# Fitting a minibinder to a CopY family transcriptional regulator

The surface that the binder covers on this CopY family transcriptional regulator is mostly helical, bordered by strands and loops, and mixes nonpolar side chains with several arginines.

The target sequence: MTRIDRPAARRQGVTDEQRPRRRGQGELEALVLSALREARAPESAGWVQERLGGDLAYTTVITILTRLLAKGAVTRERSGRSFVWTPASDQAGLAAHRMRRVLDGESDREAVLASFVTSLQPDDERLLRELLGRTRAEGDD

The starting minibinder, 74 residues long: MKLSREQQERIDELVEAFLASAGRILARRGETPAEFLIEYIDETGELDPEYKESYPELFAAYEEFKAAVERVVQ

Backbone model:
Amino acid sequence: MTRIDRPAARRQGVTDEQRPRRRGQGELEALVLSALREARAPESAGWVQERLGGDLAYTTVITILTRLLAKGAVTRERSGRSFVWTPASDQAGLAAHRMRRVLDGESDREAVLASFVTSLQPDDERLLRELLGRTRAEGDD
Amino acid sequence: MKLSREQQERIDELVEAFLASAGRILARRGETPAEFLIEYIDETGELDPEYKESYPELFAAYEEFKAAVERVVQ
């Protein structure tokens, strides 16, 4: 029994597609983000908790905010011994974060990028060229 | 249940301490605390049991963090 012929992947039949998904996960994140977007200023996790009716535990609100921070959907700033939270300022940032995660999840990054570039419409190709020139041109002239 | 401002501040400090500790543990494996929070902990604060055996130090640190939070809210 020196070498195992297979990893411990002997489970069959009922797979992950039949497991209940966490149905509230995206909904709670959307509620928190929506509350912050209705705020006119950066607000604390306690403010968010009260805005949502106070039914969520403070630690649940903090967990959700920290997950949104990791996704790039919000930012925070220190305010005294605590933090205030703000939605990220644009939807483009959220979209860019999603694109990076897709790319990072692929083993063949070059093939994915090549396909994406090949599929660009002419206007998007022109814009991408301009943007890449901007990020490189720190001493263009 | 509403927490006092002081309790909220204390929990925020515990979160920062946990993220710093998690960052040190995860860096040895080429991961970040952001990836951990997204992939392994749900919105209710529960660690996915599938990852408990892969990250025993991190699980222990997370359980300590939860216990510390419970002491603040008592």
């Amino acid at each position: 029994m020196t070498r195992i012929d297979r990893p411990a992947a002997r489970r069959q039949g009922v797979t992950d597609e039949q497991r209940p998904r966490r149905r509230g996960q995206g909904e709670l994140e959307a509620l928190v983000l929506s509350a912050l977007r209705e705020a006119r200023a950066p607000e604390s996790a306690g403010w968010v908790q009260e805005r949502l009716g106070g039914d969520l535990a403070y630690t649940t609100v903090i967990t959700i905010l920290t997950r949104l921070l990791a996704k790039g959907a919000v930012t925070r700033e220190r305010s005294g011994r605590s933090f205030v939270w703000t939605p990220a300022s644009d939807q483009a940032g959220l979209a860019a974060h999603r694109m990076r995660r897709v790319l990072d999840g692929e083993s063949d990054r070059e093939a994915v990028l090549a396909s994406f570039v090949t599929s660009l419409q002419p206007d998007d190709e022109r814009l991408l060229r301009e943007l890449l020139g901007r990020t490189r041109a720190e001493g263009d002239d | 249940m509403k927490l006092s401002r002081e309790q909220q501040e204390r929990i925020d400090e515990l979160v920062e301490a946990f993220l710093a500790s998690a960052g040190r543990i995860l860096a040895r494996r080429g991961e970040t605390p952001a990836e951990f929070l997204i992939e392994y902990i749900d919105e209710t604060g529960e660690l996915d049991p599938e990852y408990k055996e892969s990250y025993p130090e991190l699980f222990a640190a997370y359980e300590e963090f939860k216990a510390a939070v419970e002491r603040v809210v008592q």

Every structure here, and every verdict on whether binding rises, falls or holds, is computed rather than measured. All mutations are in the binder, and each trial starts from the best design so far.

## The binder's acidic residues and their neighbours

What happens when two glutamates turn hydrophobic, in p.Glu16Trp/p.Glu43Ile? Glu16, in the binder's first helix, forms a salt bridge with target Arg76 and rests against target Phe83. Glu43, in a binder loop, touches target Gln25 and Leu28 and hydrogen-bonds to that glutamine's backbone. Computed binding goes down, and no reliable pose emerges. Either lost carboxylate could be responsible.

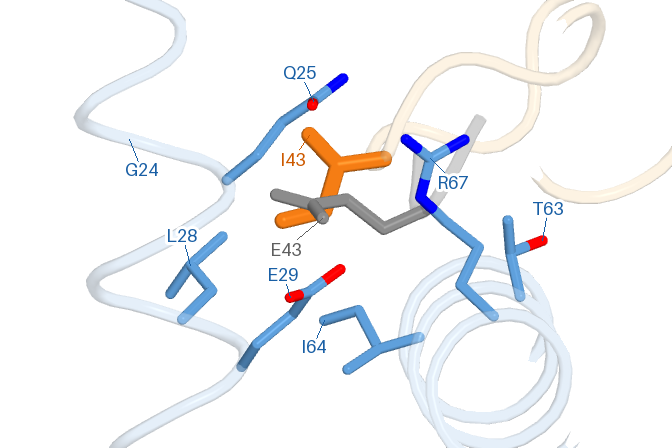
The p.Glu43Ile site with target Gln25, Leu28 and Arg67, coloured as in all close-ups: old side chain gray, new one orange, target residues blue. Here and below, any dashes link polar atoms that lie close in one sampled model; only those that persist from model to model count as bonds in the text.

How does p.Gln8Trp/p.Glu16Phe/p.Ala34Gly/p.Glu43Gln fare? Besides both glutamates, it changes first-helix Gln8, which lies against target Tyr58, and second-helix Ala34, which meets target Ala70. Computed binding falls. The binder's placement is uncertain, and the four effects cannot be separated.

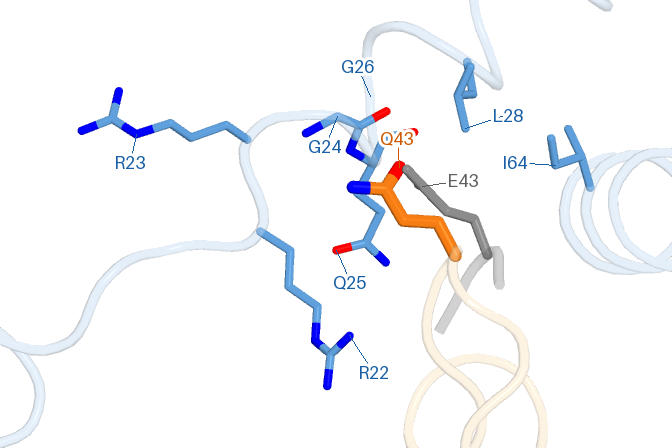
The p.Glu43Gln mutation laid onto the earlier pose, near target Gln25 and Leu28.

What about p.Glu9Asp/p.Asp42Leu? Binder Glu9, in the first helix, leans on target Arg81, while binder loop residue Asp42 only grazes target Thr63. The pair sends computed binding down, leaving no dependable model. The shorter reach at position 9 or the lost charge at 42 may be the cost.

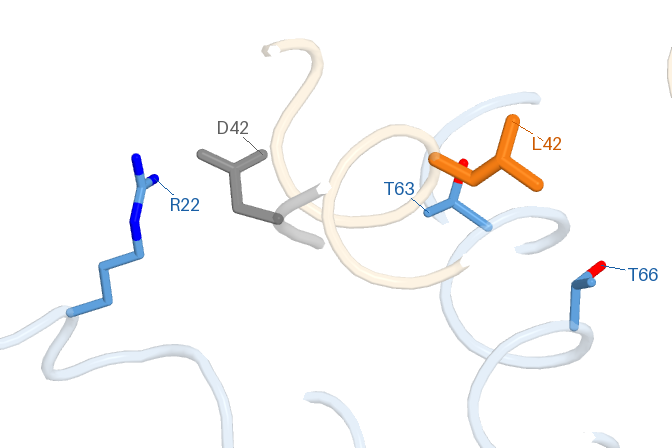
The p.Asp42Leu mutation on the earlier pose, with target Arg22, Thr63 and Thr66.

What does p.Glu16Asn do alone, at the salt bridge to target Arg76? Computed binding goes down. The new contacts cannot be read, but asparagine is polar and neutral, which suggests that polarity cannot replace negative charge here.

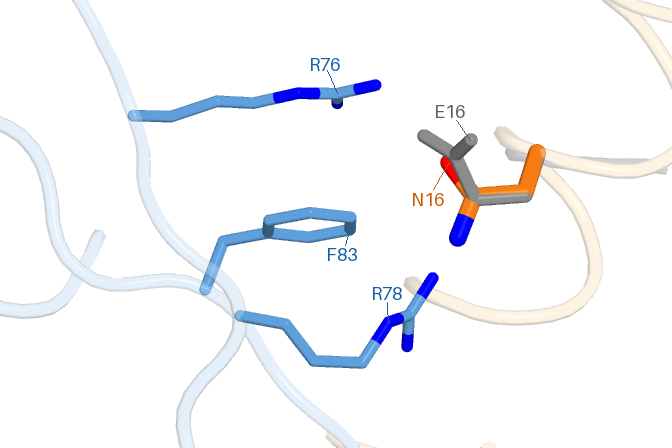
The p.Glu16Asn mutation on the earlier pose, facing target Arg76, Arg78 and Phe83.

And p.Ala34Gly alone, which removes the methyl group touching target Ala70? Computed binding stays about level, and the mutation is not kept. Glycine hardly reaches that alanine, and the pose shifts. Binder Leu19 gains contact with target Thr66, binder Val15 leaves target Ile62, and binder Ile38 loses a backbone hydrogen bond to target Arg67. The gain may offset the losses.

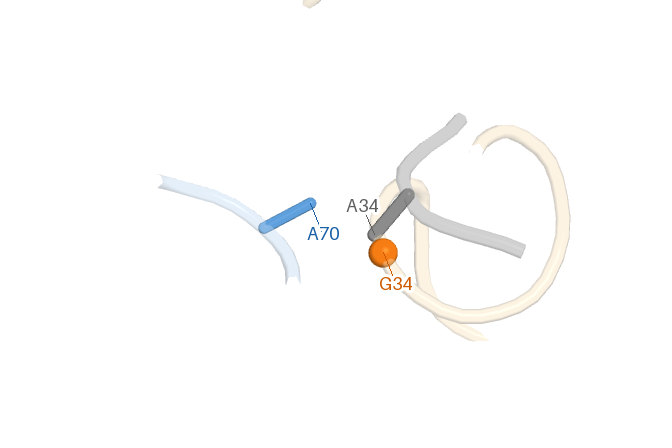
The p.Ala34Gly site opposite target Ala70.

Where does p.Ile11Trp/p.Glu16Asn/p.Ala34Ser/p.Glu43Arg lead? Ile11, in the binder's first helix, sits against target Tyr58, and the other three face target Arg76, Ala70 and Gln25 respectively. Computed binding drops steeply, with no trustworthy pose. A bulky tryptophan or the reversed charge at 43 may compound the penalty already seen for binder Asn16.

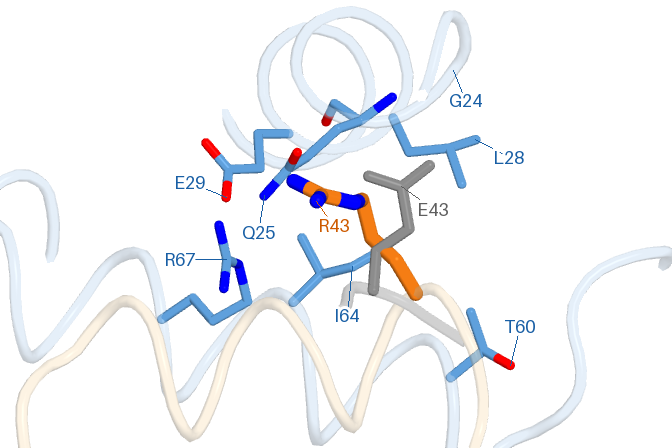
The p.Glu43Arg mutation on the earlier pose, near target Gln25, Leu28 and Arg67.

## The binder's helices and the adjoining loop

What follows from p.Glu13Gln/p.Glu16Leu/p.Ile38Tyr/p.Val69Leu, spread over three helices? Binder Glu13 brushes target Arg81, and binder Glu16 pairs with target Arg76. Second-helix Ile38 contacts target Arg67 and Ala70, and fourth-helix Val69 meets target Thr59. Computed binding declines, and the arrangement is unresolved. Removing the charge at 16 could be enough, so we learn little about the rest.

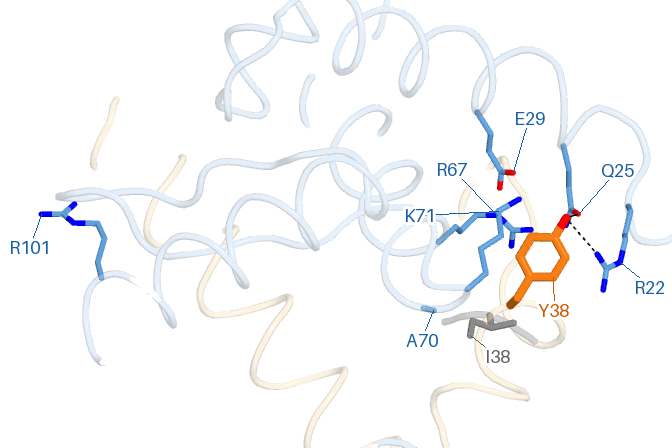
The p.Ile38Tyr site among target Arg67, Ala70 and Lys71.

How does an aromatic ring do beside target Phe83 and Arg76, with p.Glu16Tyr alone? Down goes computed binding. Tyrosine could in principle stack with either neighbour, but no credible pose shows this. As with asparagine, the missing charge is the likely cause.

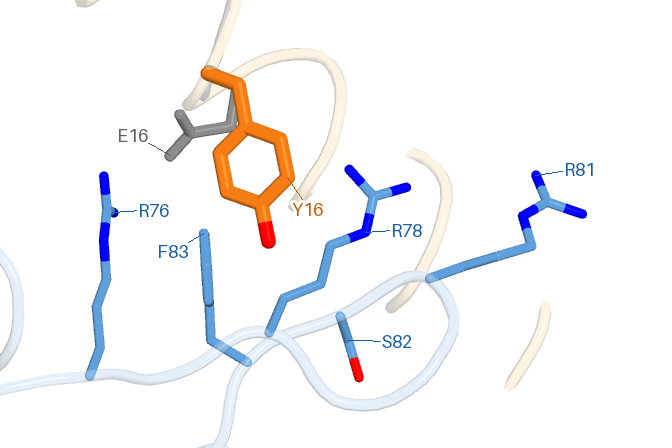
The p.Glu16Tyr site with target Arg76, Arg78 and Phe83.

What if the second helix takes p.Leu37Arg/p.Ile38Gly? The old residues lie against target Thr66 and Ala70 respectively, and both make backbone hydrogen bonds to target Arg67. Computed binding goes down, and the binder cannot be placed with confidence. Giving up two hydrophobic side chains while adding positive charge near an arginine plausibly hurts, and glycine may also loosen the helix.

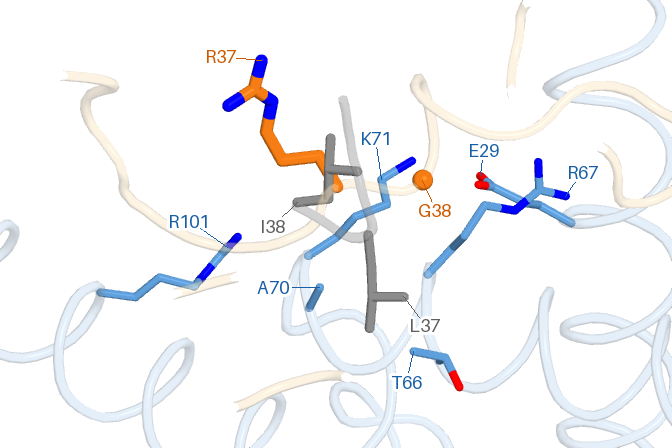
The p.Leu37Arg/p.Ile38Gly pair beside target Thr66, Arg67 and Ala70.

What would you expect of p.Ile11Val/p.Glu39Trp? Binder Ile11 touches target Tyr58, whereas second-helix Glu39 has no consistent partner. Computed binding is essentially unchanged, and neither mutation is carried forward. Valine still reaches the tyrosine, and tryptophan only skims target Ile4, which may explain the tie. The pose shifts, costing binder Ile38 its backbone hydrogen bond to target Arg67.

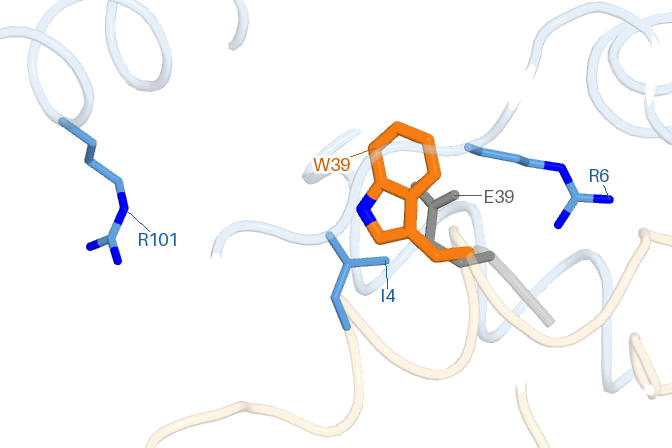
The p.Glu39Trp site with target Ile4, Arg6 and Arg101.

What does a lone charge reversal, p.Glu43Lys, do to the loop contact with target Gln25 and Leu28? It brings computed binding down and leaves the pose in doubt. Lysine's side chain cannot accept a hydrogen bond from the target backbone, and nearby target Arg67 may repel it.

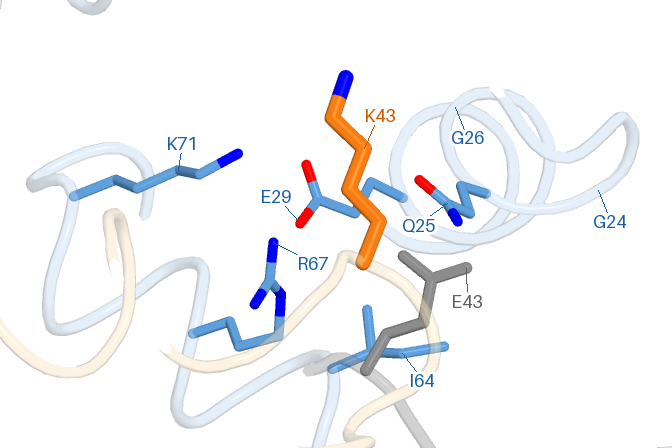
The p.Glu43Lys site near target Gln25, Glu29 and Arg67.

Which way does p.Asp12Leu/p.Glu13Ile/p.Ala34Ser/p.Glu43Gln move things? Asp12, in the binder's first helix, hydrogen-bonds to target Tyr58 and Ser82, and the others lie by target Arg81, Ala70 and Gln25. Computed binding falls, with no firm picture of the complex. Three acids vanish together, and leucine cannot reproduce aspartate's side-chain hydrogen bonds, so several causes are plausible.

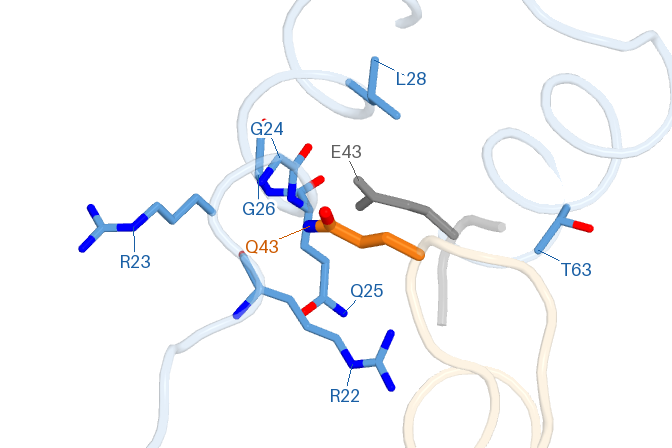
The p.Glu43Gln mutation on the earlier pose, beside target Gly24, Gln25 and Leu28.

What comes of p.Ile41Met, at a loop residue with a backbone hydrogen bond to target Arg67? Computed binding goes up, making this the best design so far. Methionine itself only grazes that arginine, so its contacts do not explain the gain. The pose shifts, and perhaps an unbranched side chain lets the loop settle more comfortably.

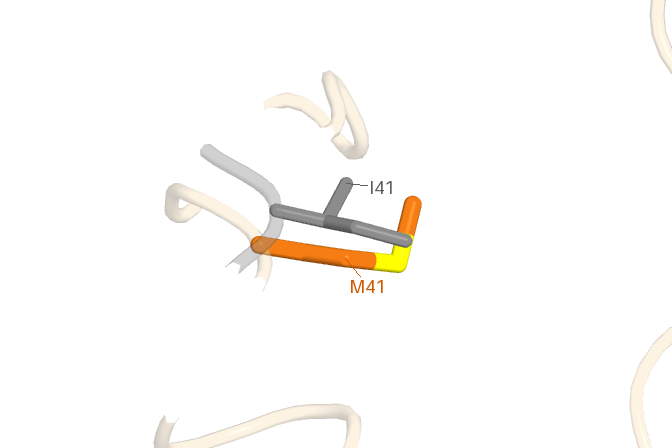
The p.Ile41Met site with the old binder laid onto the new pose, and no target residue near enough to draw.

## Around the target's helix from Tyr58 to Lys71

With binder Met41 in place, how does p.Ile11Leu/p.Leu37Ile/p.Ile38Lys/p.Glu43Gln perform? Binder Ile11 now touches target Tyr58 and Thr59, and binder Leu37 meets target Thr66 and Arg67. Binder Ile38 and Glu43 contact target Lys71 and Leu28 respectively. Computed binding goes far down, and no convincing pose remains. Lysine facing lysine could be repulsive, though no mutation here is tested alone.

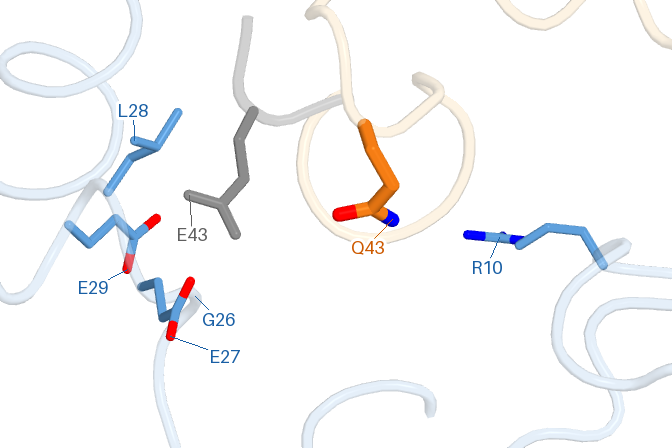
The p.Glu43Gln mutation on the earlier pose, with target Gly26, Glu27 and Leu28.

What of p.Glu9Lys/p.Asp12Pro/p.Ala34Gly/p.Thr44Ser? Binder Glu9 now forms a salt bridge with target Arg81, and binder Asp12 bonds to target Tyr58 and Ser82. Binder Ala34 brushes target Ala70, while binder loop residue Thr44 rests on target Thr60. The fall in computed binding is large. Lacking a reliable structure, we can suspect both the reversed charge and the proline, which removes hydrogen bonds and tends to break helices.

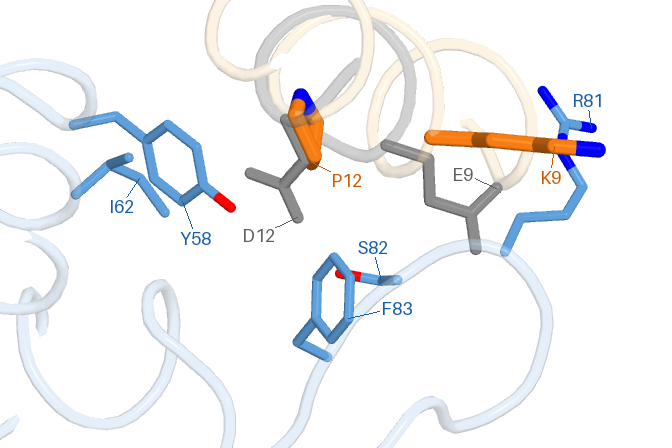
The p.Glu9Lys/p.Asp12Pro mutations on the earlier pose, near target Tyr58, Arg81 and Ser82.

How about p.Glu16Tyr/p.Leu37His, replacing the partner of target Arg76 and the leucine against target Thr66? Computed binding drops sharply, and the new contacts are uncertain. Tyrosine was already unfavourable in the starting design, and a more polar residue at 37 may add to the cost.

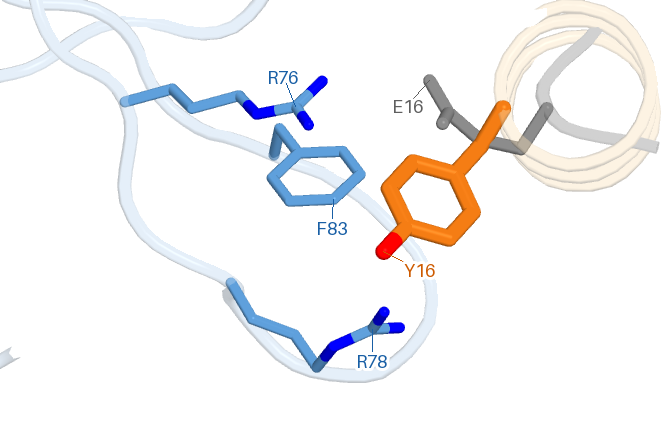
The p.Glu16Tyr site facing target Arg76, Arg78 and Phe83.

What happens with p.Val15Phe/p.Leu47Ile? Val15, in the binder's first helix, touches target Ile62, and binder loop residue Leu47 has no lasting target contact. Computed binding goes up by a large margin, and both mutations are kept. Phenylalanine spans target Ile62 and Thr66, while position 47 still lacks a partner. In the shifted pose, binder Glu43 gains a hydrogen bond to the backbone of target Gly26. The ring's broader coverage is a plausible explanation, but the two mutations are never separated.

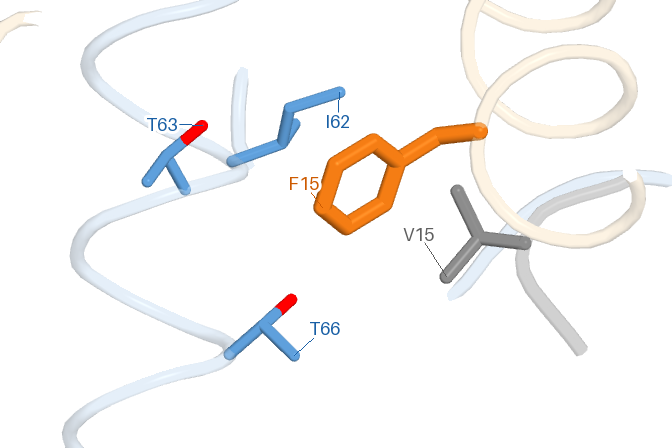
The p.Val15Phe site against target Ile62, Thr63 and Thr66.

## The rim of the interface

Where does p.Glu16Asp/p.Pro33Val/p.Asp48Arg/p.Ala61Leu take us? Binder Glu16 engages target Arg76 and Phe83, while the others, in the second helix, a loop and the fourth helix, make no regular target contact. Computed binding rises, and all four join the best design so far.

Binder Asp16 only lightly touches target Arg76, Arg78 and Phe83, positions 33 and 61 remain without partners, and binder Arg48 sits near the like-charged target Arg22. As the pose shifts, binder Leu37 settles against target Arg67, and binder Met41 loses a backbone hydrogen bond made to that arginine in the preceding model. These contacts do not clearly explain the gain, though aspartate may be tolerated because it keeps the negative charge.

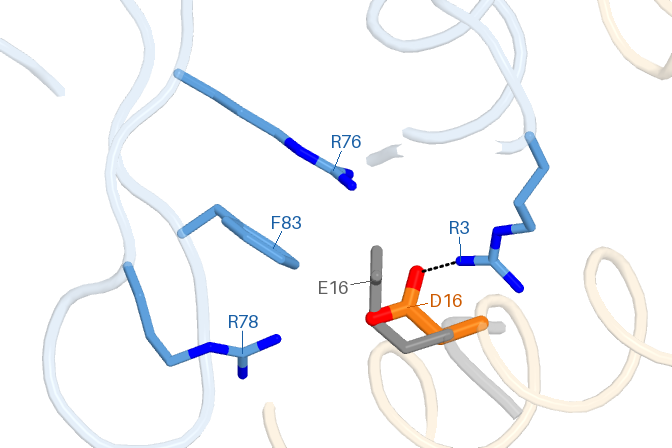
The p.Glu16Asp site with target Arg76, Arg78 and Phe83.

What does p.Val33Gln do, at a second-helix position with no stable target contact? Computed binding goes down, so valine stays. Glutamine finds no partner either, and the pose shifts. The contacts offer no explanation, though an indirect effect through the binder's own structure is possible.

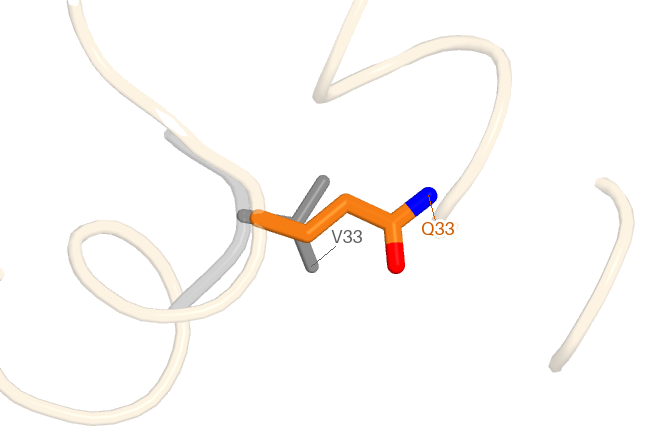
The p.Val33Gln site with the old binder laid onto the new pose, and no target residue within drawing distance.

## The whole interface

The best design overall carries p.Val15Phe/p.Glu16Asp/p.Pro33Val/p.Ile41Met/p.Leu47Ile/p.Asp48Arg/p.Ala61Leu. Its computed binding is far above that of the starting design, and its interface is predicted with confidence.

Its sequence: MKLSREQQERIDELFDAFLASAGRILARRGETVAEFLIEYMDETGEIRPEYKESYPELFALYEEFKAAVERVVQ

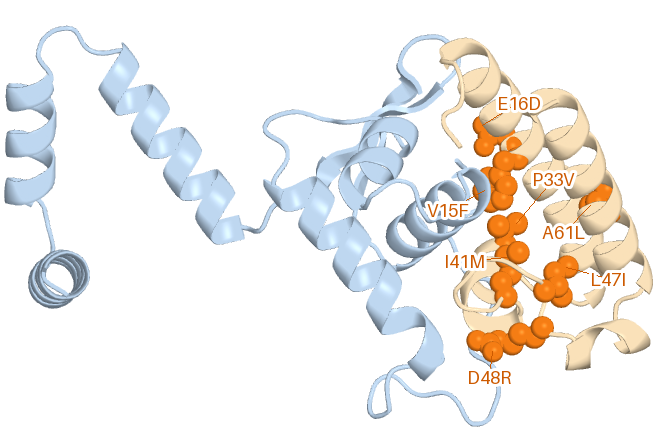
The final complex, with the target pale blue, the binder pale orange and the side chains that differ from the start as orange spheres.

So what does this target want? The predictions favor hydrophobic cover along its helix. Binder Leu3 and Ile11, joined by Gln8, lie against target Tyr58, and binder Phe65 and Val69 meet target Thr59. An aromatic ring at binder position 15 spans target Ile62, Thr63 and Thr66, while aliphatic side chains at 37 and 38 cover target Thr66, Arg67 and Lys71.

Around that core, the predictions favor acids. Binder Asp12 hydrogen-bonds to target Tyr58 and Ser82, binder Glu9 and Glu13 meet target Arg81, and an acid at 16 faces target Arg76. Binder Lys2 supplies the opposite pairing with target Glu50. In the binder's loop, the favored residues are methionine at 41, with a backbone hydrogen bond to target Gln25, and glutamate at 43, against target Gly24, Gln25 and Leu28.

The clearest things to avoid, from single mutations, are neutral replacements at binder position 16, lysine at 43 and glutamine at 33. With less certainty, because they come only in combinations, the predictions also discourage other replacements of binder Glu43, the loss of binder Asp12, and positive charge at 9, 37 or 38, where the target is already basic.